A nanobody against bacterial acylphosphatase

The nanobody covers a patch of bacterial acylphosphatase where a helix lies beside a beta strand, presenting hydrophobic side chains among charged ones. All structures and binding effects described here are computed, and none is measured.

Target sequence: MKRMQVFFSGRVQGVGFRFTAERLARRFEVTGFVRNLEDGRVEVVAEGEEPELVRFLTAIRESGMKYHIENVETKWTEPVGTFRKFGINY

Starting nanobody: QVQLQESGGGLVQAGGSLRLSCTTSGFNYKYYFFSWFRQAPGEEREFVGRIIWILGSTRYADSVKGRFTISRDNAKNTFYLQMNSLKTEDTAVYYCAAESVLSNKKYWGQGTQVTVSS

Numbering is sequential along each chain and follows no antibody scheme. Initially, the binder's CDR1 loop meets target E50, V54 and W76, CDR2 lies along the helix, and CDR3 spans from target R61 to the strand. Each mutant is built on the best design so far, called the working design.

We begin with I52->H in CDR2 and S103->V in CDR3. I52 rests on target T58, and the S103 backbone hydrogen-bonds to target R61. With these mutations introduced, predicted affinity falls. V103 keeps the backbone bond, but H52 only grazes T58, and binder E99 loses its salt bridge to R61. Looser packing on the helix may be responsible.

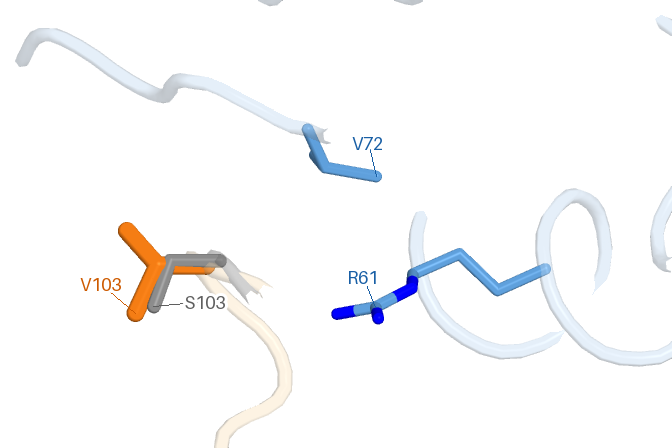
S103->V near target R61 and V72, with the old side chain gray, the new one orange and target residues blue. These views use one predicted model apiece and draw its polar contacts as dashes; the discussion ignores those that don't recur across predictions.

Next come Y31->H in CDR1 and V101->Y in CDR3. Y31 hydrogen-bonds to target E50 and touches V54 and W76, while V101 sits against target L57 and T58. If both are introduced, binding is predicted to weaken greatly. No reliable complex emerges, so crowding by the larger tyrosine is only a guess.

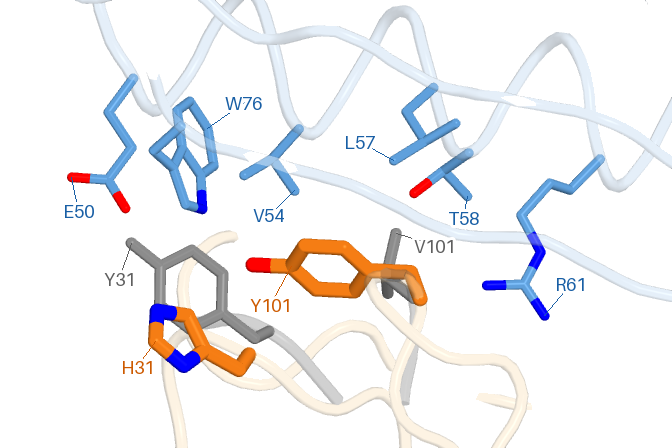
Y31->H and V101->Y with target E50, V54, L57, T58 and W76.

F33->H changes a CDR1 residue that brushes target R61 and E62, and V101->I enlarges the valine on target L57 and T58. This binder should bind about as avidly as the working design, which is retained. I101 still touches L57, but the salt bridge from binder E99 and a bond from binder N104 to the strand disappear, apparently at little net cost.

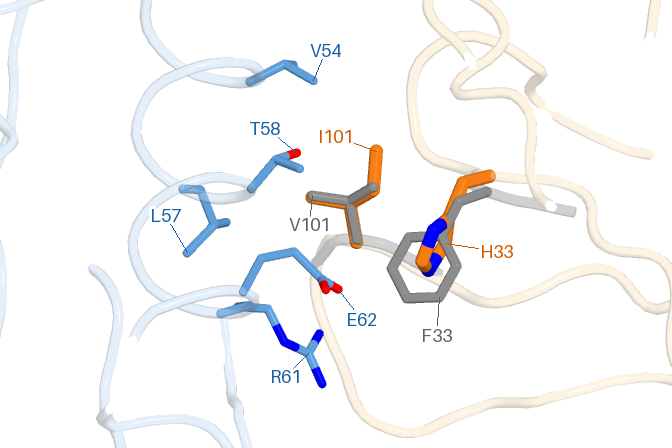
F33->H and V101->I with target L57, T58, R61 and E62.

R50->H replaces the CDR2 arginine paired with target E62. N104->F replaces a CDR3 amide that hydrogen-bonds to the backbone of target E70 and V72. With both introduced, computed affinity drops sharply. The binder cannot be placed with confidence, plausibly because polar anchors on helix and strand vanish together.

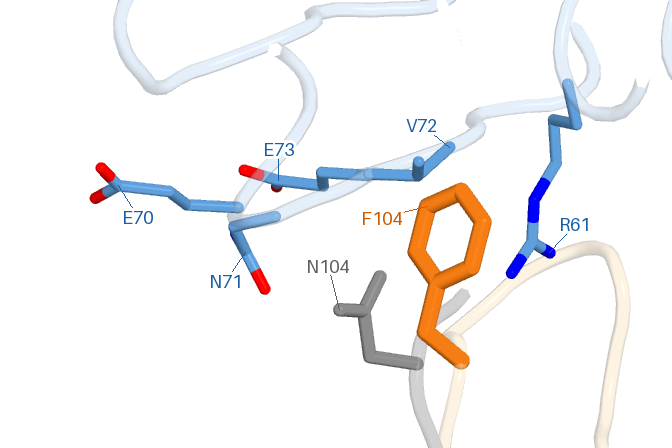
N104->F, laid onto the earlier pose, with target E70, N71 and V72.

In CDR2, L55->N alters a contact with target R55, and R59->K alters a positive residue close to target K66. If these are introduced, binding is expected to stay about the same, and neither is kept. N55 still lies against R55, while K59 skims target E62. Neither original side chain seems essential.

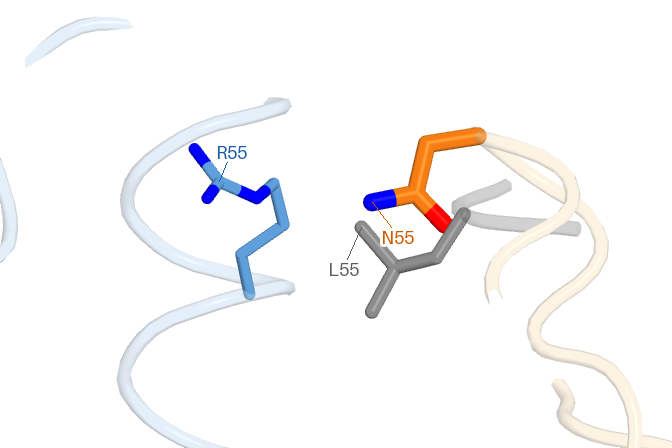
L55->N beside target R55.

F33->W enlarges the ring near target R61 and E62, and I52->R puts a charge where isoleucine meets target T58. The mutant should bind far less avidly than the working design. It has no dependable binding geometry, perhaps because the added bulk does not fit against the helix.

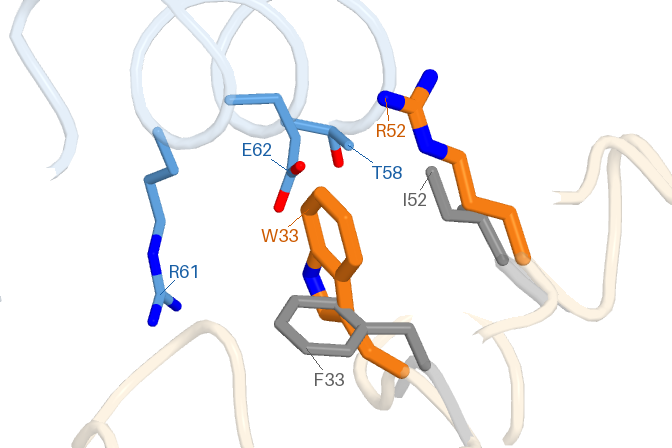
F33->W and I52->R, laid onto the earlier pose, with target T58, R61 and E62.

R50->Q and I52->H change the binder's partners for target E62 and T58, respectively. With this pair introduced, modelled affinity falls. H52 now packs against T58 and hydrogen-bonds to it, but Q50 hardly reaches E62. The new bond probably cannot repay the lost salt bridge.

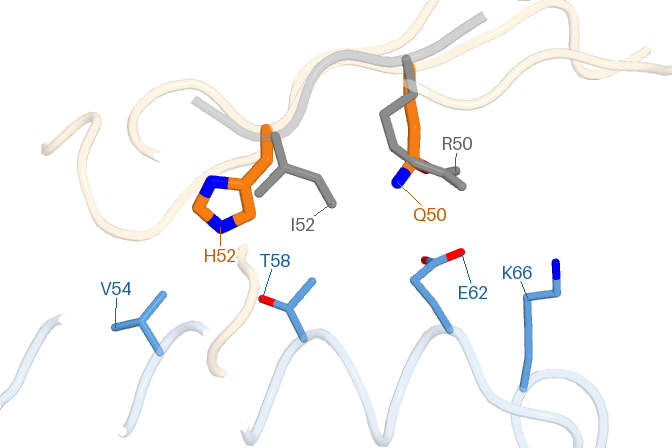
R50->Q and I52->H with target V54, T58, E62 and K66.

In CDR1, Y29->T changes a residue with no lasting target contact, and K30->L removes a salt bridge to target E50. If both are introduced, binding is predicted to improve, and this becomes the working design. T29 stays out of contact, while L30 settles on target P51 and V54. Covering nonpolar surface may be worth more than an exposed ion pair, although neither mutation is tested alone.

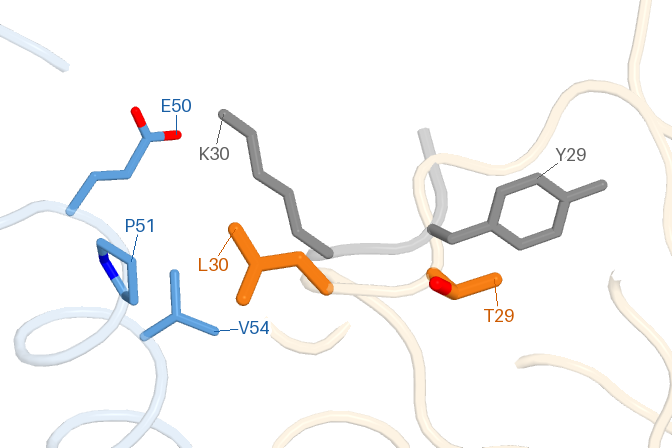
Y29->T and K30->L with target E50, P51 and V54.

L30->E now puts an acid at that contact with target P51 and V54, and L55->F enlarges the leucine on target R55. This binder should bind less avidly than the working design. It docks differently, with E30 paired to target R61 and F55 against target E50, L53, V54 and W76. The new partners apparently do not make up for the original arrangement.

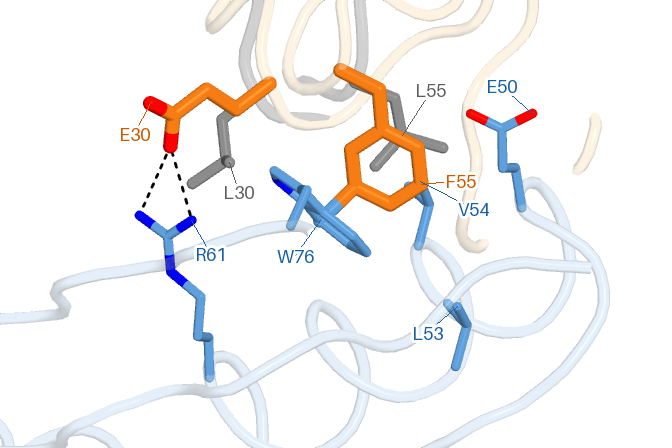
L30->E and L55->F with target E50, V54, R61 and W76, the old binder laid onto the new pose.

L30->M and V101->W keep both positions hydrophobic, the former facing target P51 and V54 and the latter target L57 and T58. With them introduced, predicted affinity falls steeply, and no trustworthy pose is found. Together with the earlier tyrosine, this suggests that binder position 101 lacks room for an aromatic ring.

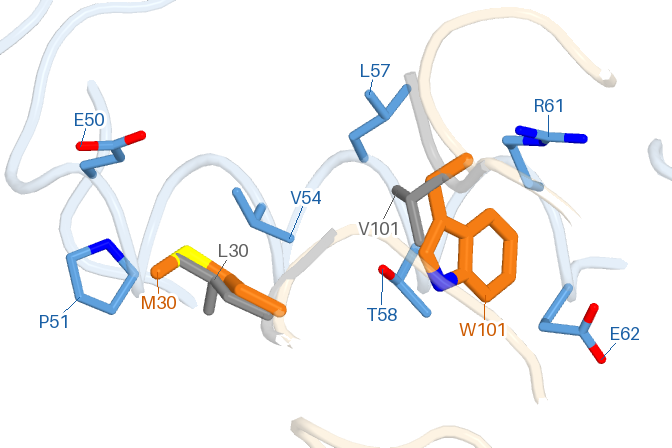
L30->M and V101->W with target P51, V54, L57 and T58.

Y31->N removes the ring lying on target E50 and V54, while N104->D replaces the amide bonded to the target strand. If they are introduced, binding is expected to weaken. The binder shifts, N31 hydrogen-bonds to target R61, and D104 finds no stable partner. Aspartate cannot donate hydrogen bonds to backbone carbonyls, which may contribute.

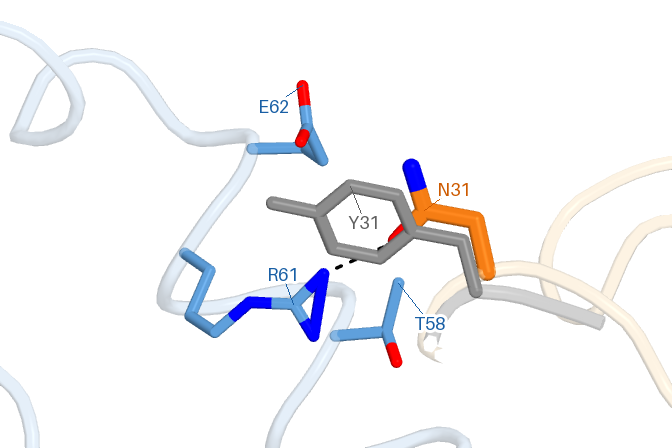
Y31->N with target T58, R61 and E62, the old binder laid onto the new pose.

Y31->I gives up the hydroxyl near target E50, and E99->D shortens the CDR3 acid paired with target R61. The mutant should bind much less avidly than the working design. I31 touches only target V54, D99 disengages, and binder R50 loses its bridge to target E62. Reach seems to matter here as well as charge.

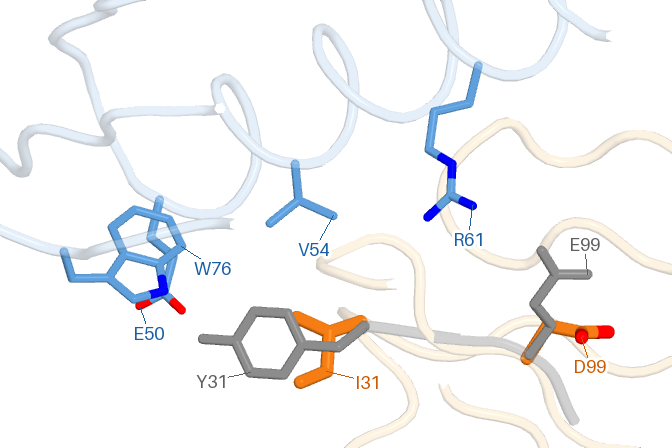
Y31->I and E99->D with target E50, V54, R61 and W76.

S100->H and V101->D alter CDR3 neighbors whose backbones hydrogen-bond to target R61, with the valine also covering target L57 and T58. With both introduced, computed affinity plunges. No credible complex forms, but burying a carboxylate against leucine would likely be costly.

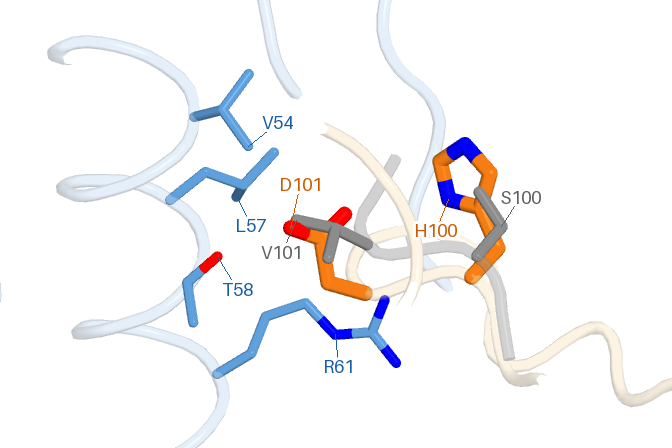
S100->H and V101->D, laid onto the earlier pose, with target L57, T58 and R61.

F33->L removes a ring that, in the working design, lies across target T58, R61 and E62. L102->H changes the CDR3 residue on target T74. If both are introduced, binding is predicted to weaken substantially. H102 keeps its backbone bond to T74 and also reaches target W76, whereas L33 scarcely meets the helix. Lost ring packing is a plausible cause, though the histidine may share the blame.

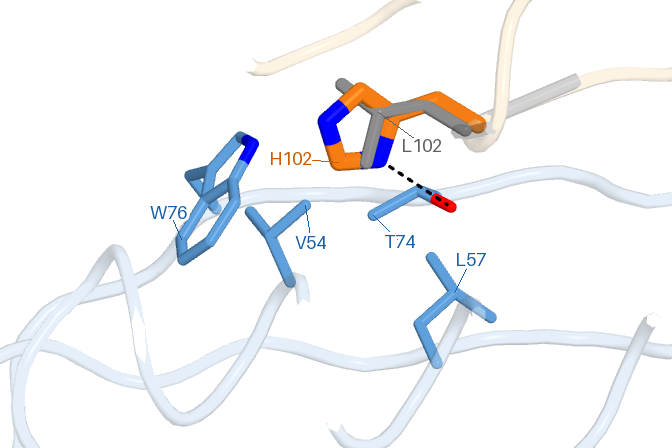
L102->H with target V54, L57, T74 and W76.

R50->Y removes the charge facing target E62, and S103->G makes a backbone bonded to target R61 more flexible. This binder should bind less avidly than the working design. Y50 merely brushes target P51, G103 loses contact, and binder R59 also gives up a salt bridge to E62. Leaving that acid unpaired again appears unfavorable.

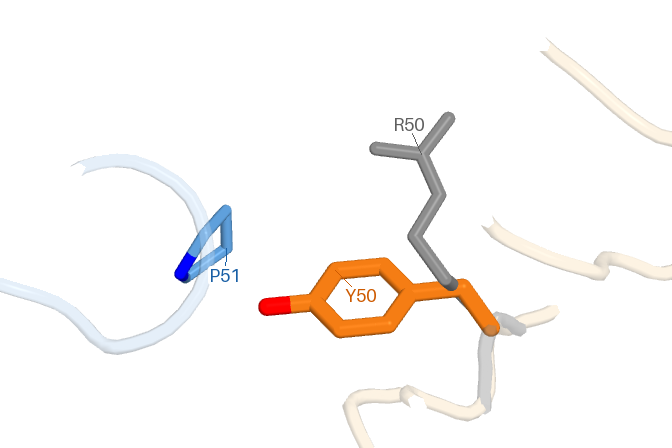
R50->Y near target P51, the old binder laid onto the new pose.

W53->P changes a CDR2 residue with no persistent target contact, and V101->I returns to the site on target L57 and T58. With these introduced, predicted affinity rises greatly, and both join the working design. I101 now covers target V54 as well. Binder L102 gains packing on target W76 and binder N104 on target V72, although binder S103 loses its bond to R61. P53 stays off the target but may reshape its loop. Since V101->I gave no gain alongside F33->H, isoleucine alone cannot take the credit.

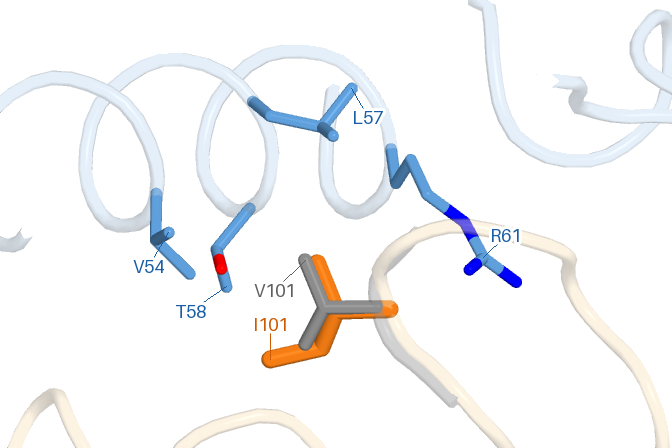
V101->I with target V54, L57, T58 and R61.

I52->N replaces a side chain now resting on target E62, and L102->N replaces the one on target T74 and W76. If both are introduced, modelled binding weakens severely. The binder adopts another pose, with N52 bonded to target E29, E52 and R55, and N102 against target A59. The hydrophobic residues probably help hold the original orientation.

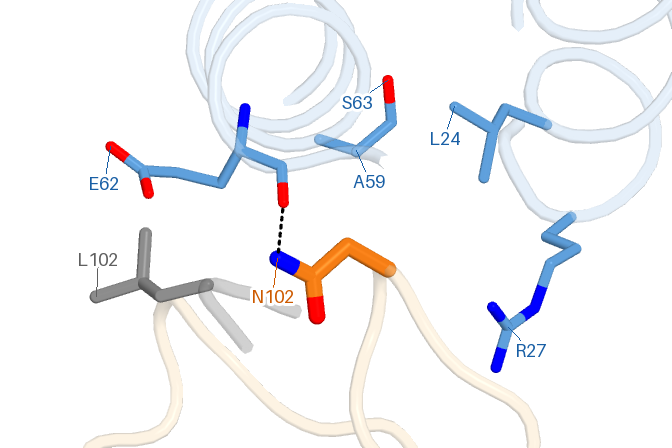
L102->N with target A59, E62 and S63, the old binder laid onto the new pose.

R50->H removes the arginine bridging to target E62, while I54->W enlarges a CDR2 contact with target V54 and R55. The mutant should bind far less avidly than the working design. W54 lies on target R55 and T58, but H50 makes only glancing contact with E62. The lost salt bridge is a likely cause, as every mutant replacing R50 fares worse.

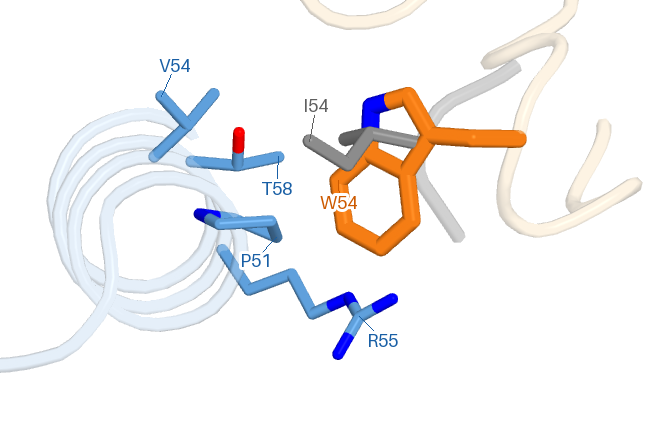
I54->W with target P51, V54, R55 and T58.

The best design overall carries Y29->T, K30->L, W53->P and V101->I. It has a confidently modelled interface and is predicted to bind far better than the starting nanobody.

Final sequence: QVQLQESGGGLVQAGGSLRLSCTTSGFNTLYYFFSWFRQAPGEEREFVGRIIPILGSTRYADSVKGRFTISRDNAKNTFYLQMNSLKTEDTAVYYCAAESILSNKKYWGQGTQVTVSS

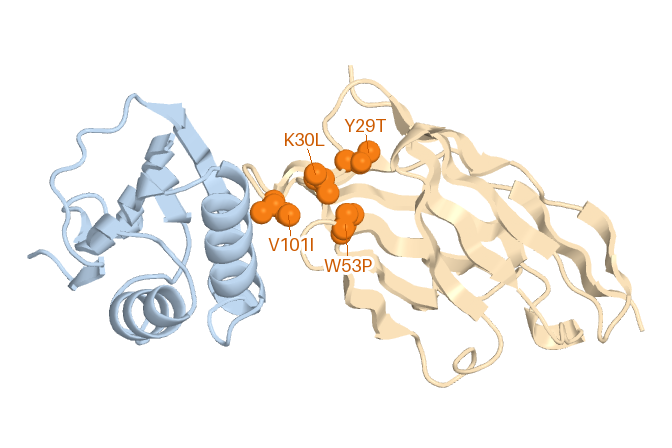
The final complex, with the target pale blue, the binder pale orange and side chains that differ from the start as orange spheres.

For this target, the predictions favor hydrophobic packing bordered by well-placed polar groups. On the helix, they favor a branched aliphatic residue at binder position 101, the rings of binder Y31 and F33, and aliphatic side chains at binder 52 and 54. Long charged side chains supply the salt bridges, binder R50 to target E62 and binder E99 to target R61. Along the strand, binder L102 covers target T74 and W76, while the amide of binder N104 bonds to the target backbone. Binder T29, L30 and P53 accompany the gains without making steady contacts in the final complex.

The predictions disfavor aromatic or acidic residues at binder 101, polar replacements at 52, smaller side chains at 31 or 99, and loss of R50 or N104. Because the mutations come in pairs, each of these preferences remains an inference.